The site on this target, a UPF0033 domain-containing protein from Betaproteobacteria, posed a problem of mixed chemistry. A helix carried acidic and basic side chains close together, beside leucine and valine side chains and the polar backbone of a strand. A binder had to cover the greasy parts without stripping water from charges and leaving them unpaired.

Target sequence: MANVTLDIRGVSCPGPILEAKKLLDGMNAGEVLHLISSCPGTPDDVRAWTRTTGLELVAMRETARHVYEFFVRKK

Starting nanobody (VHH): QVQLQESGGGLVQAGGSLRLSCAASGSLSSFDRIGWYRQAPGKEREFVAAIARDGNLVYRDSVKGRFTISRDNAKNTVYLQMNSLKPEDTAVYYCAAEDLYGYGSTFYWGQGTQVTVSS

Folding the sequences together gives this model.
Amino acid sequence: MANVTLDIRGVSCPGPILEAKKLLDGMNAGEVLHLISSCPGTPDDVRAWTRTTGLELVAMRETARHVYEFFVRKK
Amino acid sequence: QVQLQESGGGLVQAGGSLRLSCAASGSLSSFDRIGWYRQAPGKEREFVAAIARDGNLVYRDSVKGRFTISRDNAKNTVYLQMNSLKPEDTAVYYCAAEDLYGYGSTFYWGQGTQVTVSS
């Protein structure tokens, strides 16, 4: 499903979103970024980010305590 | 302004290895991210690997475990060690740096080095 995986656990919010934005800038339209974060604010940040930018939030899951995973498609 | 020059490309049989180098005219530590992209004939240029200022490494999923990016700040050089090469890795490989002071996403590109993997 994902083309690139960014595992950025251990980084405080809003670091995960900032790094995800930079990485997506270098990716092609239609590609999917798999973002893995441990910061509890990340789910809200991702929802706001994708809503305001028009990116597609394909999926989001908390796969373990404080492990948040997101699949974001670049349009 | 920085200039980037790739080297180390060539022809290799499947399963083989190559090490690419990217030499920079300016300090690599001033960039937010530096990495590698590749473009096969008839395809869009695609992300391969990058190293961030803080040292965090990111790989395209299809190369993870086979490719390793590293940086030598003393030599102002970034490397891409490519192992277990496959014909689908055939492409021109470009070094790219993101400028810390760029407005938006400013990228500086090298000239590219050809990697050809034969079956």
């Amino acid at each position: 499903m994902a083309n690139v995986t960014l595992d950025i656990r251990g980084v405080s919010c809003p670091g995960p979103i900032l790094e995800a934005k930079k990485l997506l800038d270098g990716m092609n339209a239609g590609e999917v970024l798999h973002l893995i974060s441990s910061c509890p604010g990340t789910p809200d940040d991702v929802r706001a980010w994708t809503r305001t930018t028009g990116l597609e939030l394909v999926a989001m899951r908390e796969t373990a305590r404080h492990v948040y995973e997101f699949f974001v498609r670049k349009k | 302004q920085v200039q980037l020059q790739e080297s180390g490309g060539g022809l290799v049989q499947a399963g083989g290895s190559l090490r690419l180098s990217c030499a920079a005219s300016g300090s690599l530590s001033s960039f937010d991210r530096i990495g590698w992209y590749r473009q096969a004939p008839g395809k869009e240029r695609e992300f391969v690997a990058a190293i961030a200022r803080d040292g965090n490494l990111v790989y395209r999923d299809s190369v993870k475990g086979r490719f390793t990016i590293s940086r030598d700040n003393a030599k102002n050089t970034v490397y891409l060690q490519m192992n277990s090469l496959k014909p689908e890795d055939t492409a021109v490989y470009y070094c790219a740096a993101e400028d810390l002071y760029g407005y938006g996403s400013t990228f500086y590109w090298g000239q590219g080095t050809q990697v050809t993997v034969s079956s």

All structures and binding outcomes here were predictions, with no laboratory measurements behind them. Residues are numbered sequentially along each chain, not by an antibody scheme. Each mutant was built on and compared with the best design so far, called the parent.

## Mutant 1: Asp32Ile and Tyr59Phe

In the binder, Asp32 of CDR1 formed a salt bridge with target Lys22, while Tyr59 of CDR2 grazed target Val4 and Thr5. Changing them to isoleucine and phenylalanine was predicted to weaken binding. No reliable bound arrangement emerged. Loss of the charge pair was a plausible cause, although the two changes were not separated here.

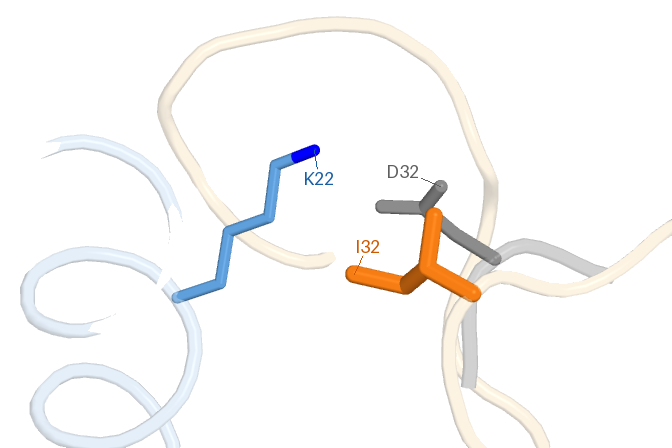
Asp32Ile beside target Lys22, with the old side chain gray, the new one orange and the target's residues blue. These views use one predicted model apiece and draw its polar contacts as dashes; the text goes by what most predictions agree on, which may be fewer bonds.

## Mutant 2: Ala52Tyr

Ala52, in CDR2, had no consistent contact with the target. A tyrosine there was predicted to be severely damaging. The complex could not be modelled with confidence, so it was only a guess that the large ring lacked room among its neighbours.

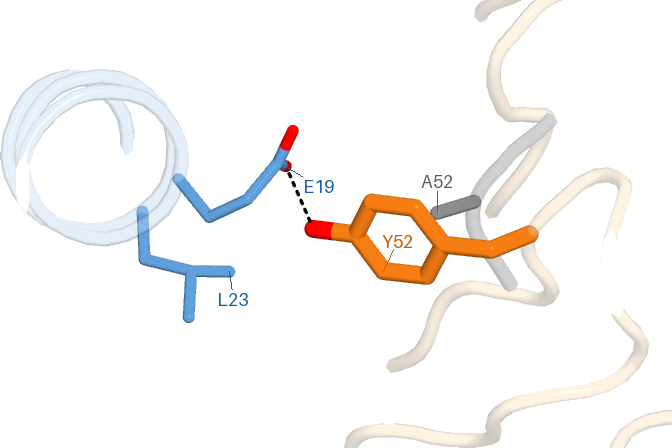
Ala52Tyr with target Glu19 and Leu23.

## Mutant 3: Tyr59Phe and Ser105Gly

These changes removed a hydroxyl from Tyr59, at the fringe of the interface, and the side chain from CDR3's Ser105, which hydrogen-bonded to target Asp25. The pair was predicted to be neutral, and the parent stayed. Phe59 still brushed target Val4 and Thr5, while Gly105 made no lasting contact. The serine's bond thus seemed dispensable, and Asp32Ile became the likelier culprit in the first mutant.

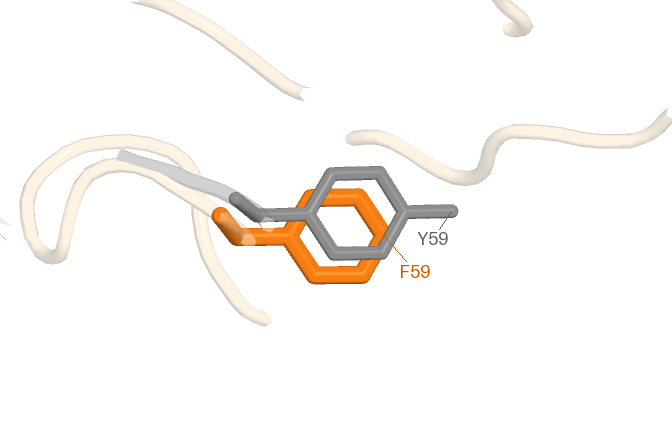
Tyr59Phe, with no target residue near enough to be drawn.

## Mutant 4: Asp32Glu and Phe107Ser

Asp32, the partner of target Lys22, was lengthened by a carbon, and CDR3's Phe107, which rested on target Gly26, became serine. The modelled interaction stayed about as strong, and neither change was kept. Glu32 preserved the salt bridge but approached the like charge of target Glu19. Ser107 lost touch with the target, and binder Ser105 let go of target Asp25, suggesting that these CDR3 contacts contributed little.

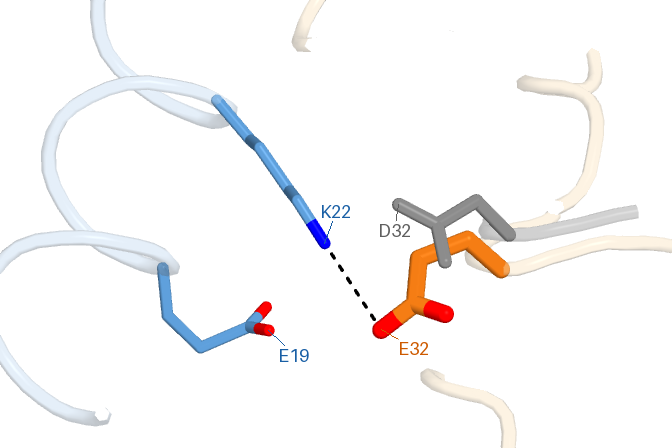
Asp32Glu with target Glu19 and Lys22.

## Mutant 5: Arg33Lys

Arg33, in CDR1, lay against target Lys22 and hydrogen-bonded to its backbone. Exchanging it for lysine was expected to reduce affinity sharply. No dependable pose was found. Since both residues are positive, the difference probably lay in arginine's longer reach or its flat guanidinium group, which can donate hydrogen bonds across a wider span.

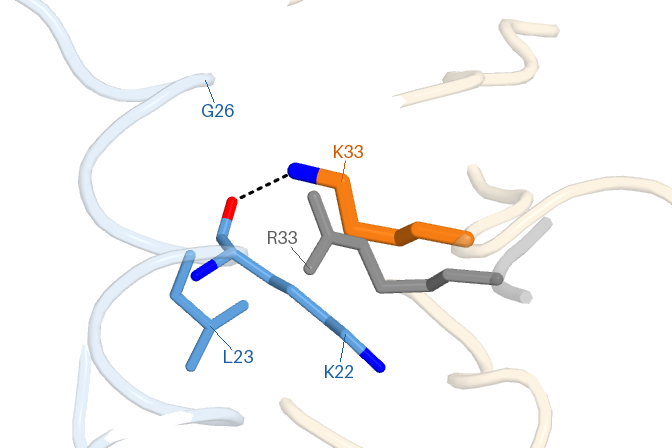
Arg33Lys with target Lys22, Leu23 and Gly26.

## Mutant 6: Glu98Gln

Glu98, in CDR3, made only glancing contact with target Lys22. Turning its acid into an amide was predicted to strengthen binding greatly, and this mutant became the parent.

Gln98 settled against target Lys22 and hydrogen-bonded to its backbone, while binder Asn56 gained a bond to the backbone of target Asp7. An amide can donate a hydrogen bond to a carbonyl, which a charged carboxylate cannot, and it costs less to bury. Both properties probably helped.

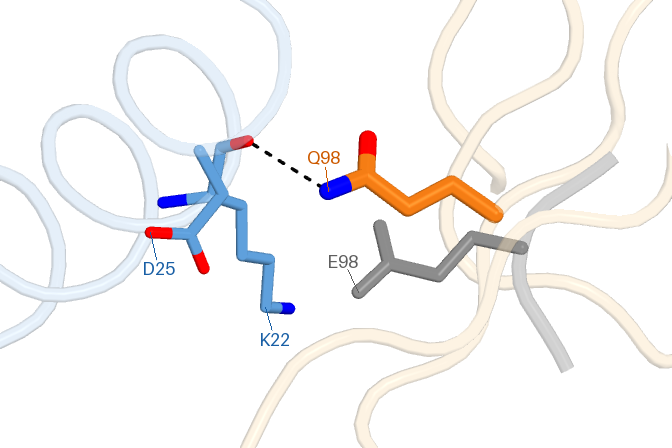
Glu98Gln with target Lys22 and Asp25.

## Mutant 7: Val58Gln

Val58, in CDR2, sat against target Leu23. With glutamine in its place, the modelled interaction got much weaker. Gln58 reached both target Leu6 and Leu23, and binder Arg33 also met that Leu23, but binder Gln98 no longer nestled against target Lys22. The likely fault was a polar amide pressed against leucine side chains, which could not replace its hydrogen bonds to water.

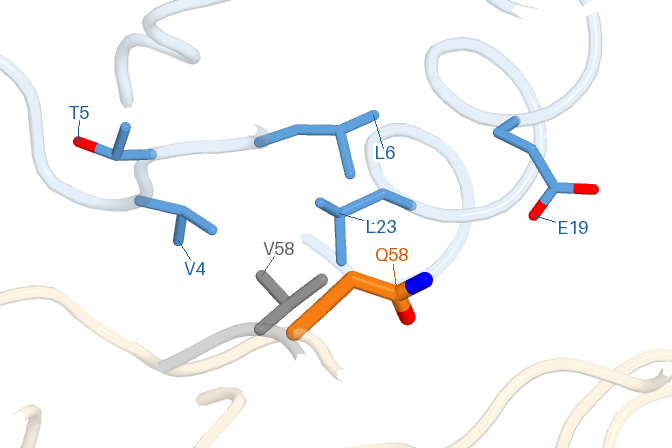
Val58Gln with target Val4, Leu6 and Leu23 among the residues drawn.

## Mutant 8: Asn56Glu

Asn56, in CDR2, held the hydrogen bond to the backbone of target Asp7. Glutamate at this position was predicted to be deleterious. The bond vanished, Glu56 lay near target Glu19, and binder Gln98 lost its packing against target Lys22. Trading a neutral hydrogen-bonding group for repulsion between acids probably explained the result.

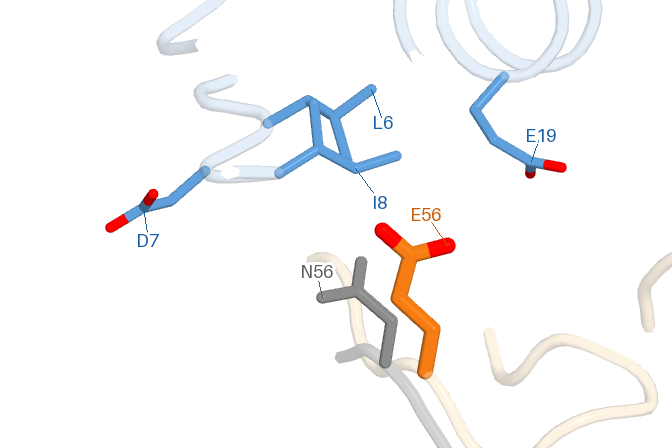
Asn56Glu with target Leu6, Asp7, Ile8 and Glu19.

## Mutant 9: Arg33Leu

In the current parent, Arg33 formed a salt bridge with target Glu19. Replacing it with leucine was predicted to weaken binding greatly. Leu33 only skimmed target Leu6, and the nanobody shifted, losing the Asn56 backbone bond and the packing of its Gln98 and Ser105. The shorter, uncharged side chain apparently could not hold this parent in position.

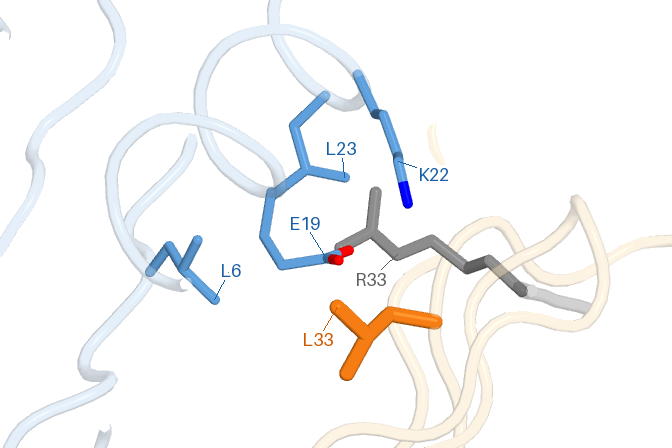
Arg33Leu with target Leu6, Glu19, Lys22 and Leu23.

## Mutant 10: Asp32Tyr

Tyrosine replaced the aspartate that paired with target Lys22. This was expected to reduce affinity. Tyr32 still leaned on that lysine and hydrogen-bonded to target Glu19, but the salt bridge was gone, along with the binder's Asn56 bond and Gln98 packing. Together with the isoleucine and glutamate variants, this suggested that position 32 needed a negative charge.

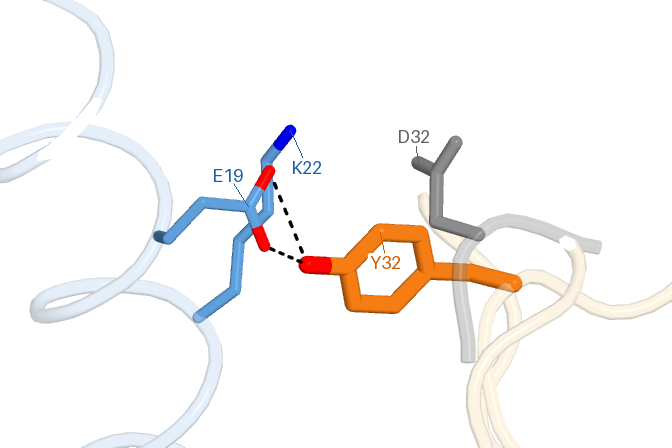
Asp32Tyr with target Glu19 and Lys22.

## Mutant 11: Asp54Ser and Asn56Arg

Both changes fell in CDR2, where Asp54 had no regular target partner and Asn56 bonded to the backbone of target Asp7. Together they were predicted to be highly damaging. Arg56 kept the bond and touched target Ile8. Binder Arg33 and Tyr37 also gained contacts, while binder Leu100 lost its hold on target Lys22. These contacts did not explain so large a decline, and neither change could be blamed individually.

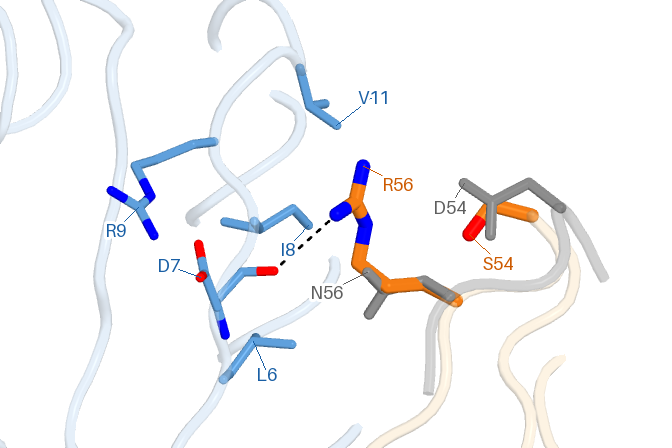
Asn56Arg and Asp54Ser with target Leu6, Asp7, Ile8, Arg9 and Val11.

## Mutant 12: Leu100Phe

Leu100, in CDR3, lay against target Lys22. Phenylalanine there was expected to enhance affinity, and it joined Gln98 in the parent. The ring covered both target Lys21 and Lys22, and binder Ser105 added a hydrogen bond from its backbone to target Asp25. Lysine is mostly hydrocarbon below its charged tip, so a broad aromatic face probably suited the adjacent pair.

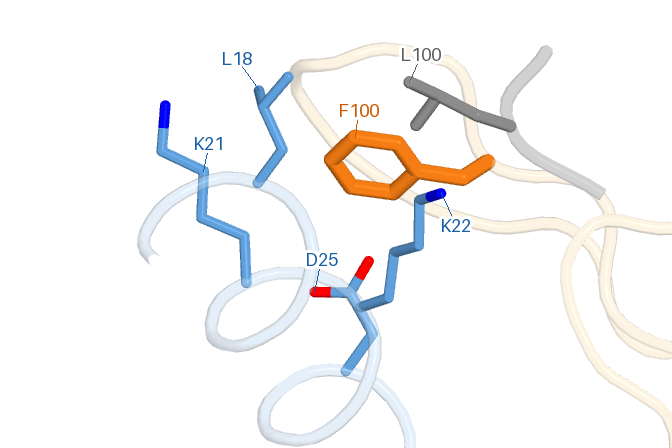
Leu100Phe with target Leu18, Lys21, Lys22 and Asp25.

## Mutant 13: Ala52Tyr and Tyr103Gly

Ala52, now lightly touching target Glu19, became tyrosine, while CDR3's Tyr103, which had no stable target contact, became glycine. The modelled interaction got weaker. Tyr52 pressed on target Glu19 and Lys22 and bonded to the Glu19 backbone. Binder Arg33 met that lysine but lost its salt bridge, and binder Ser105 lost its backbone bond. Tyr52 may have competed with Arg33, although Gly103, still out of contact, could also have loosened its loop.

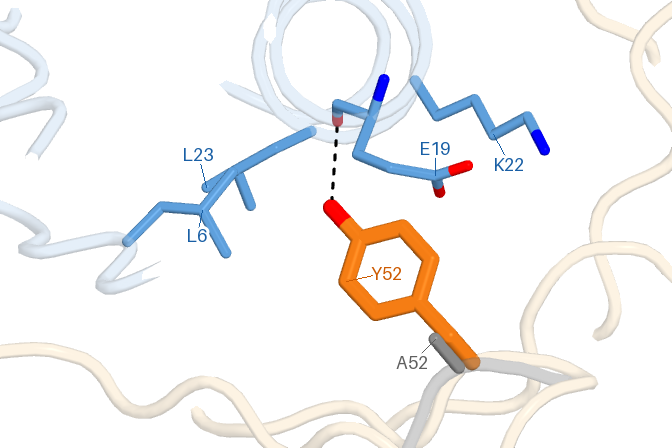
Ala52Tyr with target Leu6, Glu19, Lys22 and Leu23.

## Mutant 14: Val58Phe

In this parent, Val58 touched target Leu6 and Leu23. Phenylalanine was predicted to be tolerated, without a clear gain, and was not adopted. It contacted the same leucines, while binder Arg33 and Asp61 added packing on target Lys22 and Thr5, respectively. Set beside glutamine, this suggested that nonpolar character mattered more than size here.

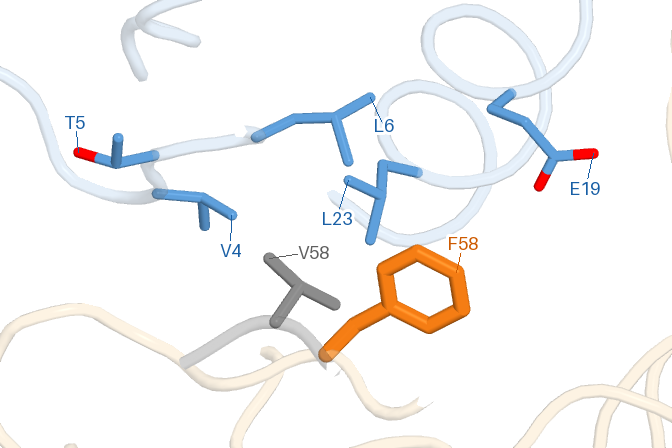
Val58Phe with target Val4, Thr5, Leu6, Glu19 and Leu23.

## Mutant 15: Arg33Leu and Ala52Tyr

Arg33 paired with target Glu19 and rested on target Leu23, while Ala52 just reached the same glutamate. Introducing leucine and tyrosine together was predicted to be advantageous, and both entered the parent.

Leu33 lay against target Lys22. Tyr52 spanned target Leu6, Glu19 and Lys22 and hydrogen-bonded to the Glu19 backbone. Each change alone had been predicted to be very damaging in an earlier parent, so they appeared to depend on each other. Leucine probably made room for the ring, which in turn replaced arginine's grip on the helix.

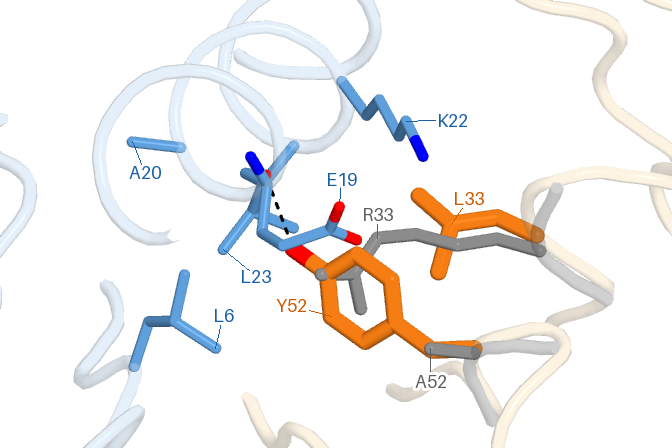
Ala52Tyr and Arg33Leu with target Leu6, Glu19, Ala20, Lys22 and Leu23.

## Mutant 16: Asp32Glu

Asp32 still lay against target Lys22 in a salt bridge. Glutamate, this time the only change, was predicted to be neutral, and aspartate was retained. Glu32 made the same contacts, supporting the idea that charge counted for more than length.

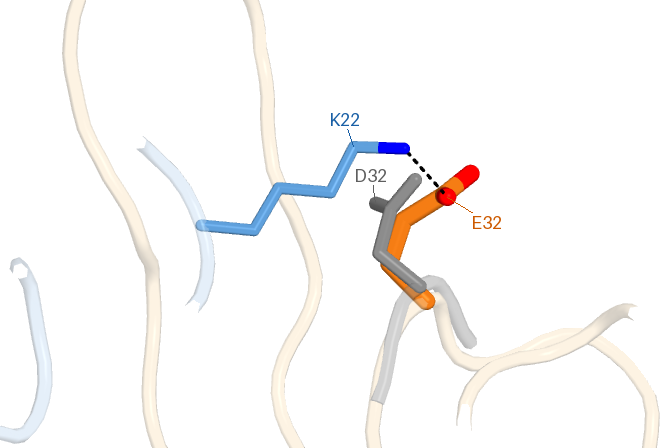
Asp32Glu with target Lys22.

## Mutant 17: Phe100Tyr

This change added a hydroxyl to the CDR3 ring covering target Lys21 and Lys22. Predicted binding was essentially unchanged, so Phe100 stayed. Tyr100 covered both lysines too, implying that the ring did the work.

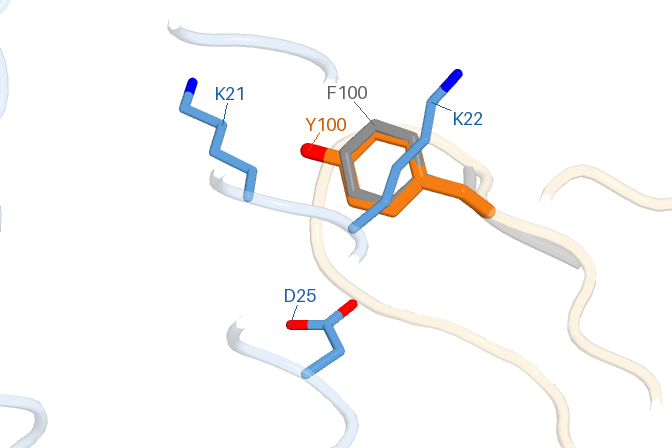
Phe100Tyr with target Lys21, Lys22 and Asp25.

## Mutant 18: Gly104Tyr

Gly104, in CDR3, made marginal contact with target Asp25. Tyrosine was expected to leave affinity about the same and was not carried forward. Despite its bulk, Tyr104 also only grazed that aspartate, perhaps because it pointed toward solvent.

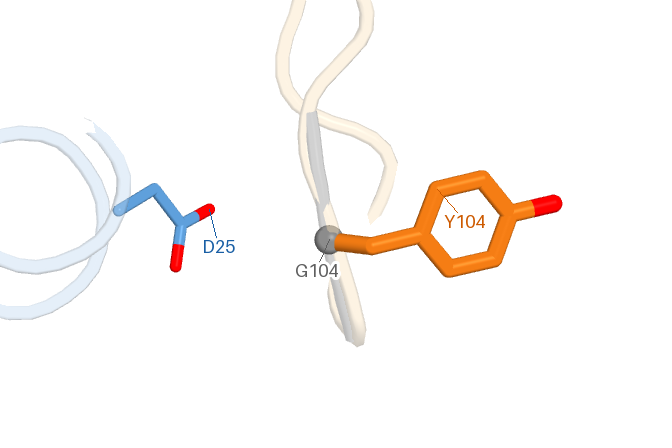
Gly104Tyr with target Asp25.

## What the predictions favored

The best design was mutant 15, carrying Arg33Leu, Ala52Tyr, Glu98Gln and Leu100Phe. It was predicted to bind far more strongly than the starting nanobody, with a confidently modelled interface.

Final sequence: QVQLQESGGGLVQAGGSLRLSCAASGSLSSFDLIGWYRQAPGKEREFVAAIYRDGNLVYRDSVKGRFTISRDNAKNTVYLQMNSLKPEDTAVYYCAAQDFYGYGSTFYWGQGTQVTVSS

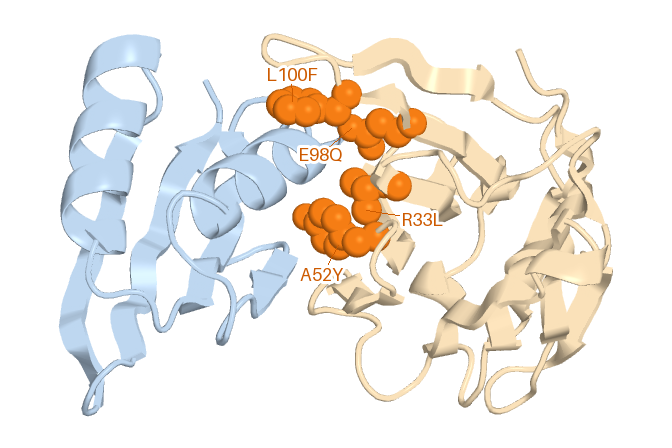
The whole final complex, with the target pale blue, the binder pale orange and the side chains that differ from the start as orange spheres.

The predictions favored a binder that surrounded target Lys22. That meant an acid at position 32 for its charge, glutamine at 98 for its backbone, and phenylalanine or tyrosine at 100 to cover it and target Lys21. Leucine at 33 and tyrosine at 52 were favored as a pair; with alanine at 52, arginine was the best residue tried at 33.

Toward the target's strand, the preferences were a nonpolar residue at binder position 58, against target Leu6 and Leu23, and asparagine at 56. The framework also contributed, though it was never varied: Phe47 lay on target Val4 and Leu23, Arg60 paired with target Glu31, and Asp61 hydrogen-bonded to target Asn3 and Thr5. Binder positions 59, 104, 105 and 107 appeared more forgiving.

The predictions argued against removing the acid at 32, placing one at 56 or 98, putting a polar amide at 58, or introducing either Leu33 or Tyr52 without the other.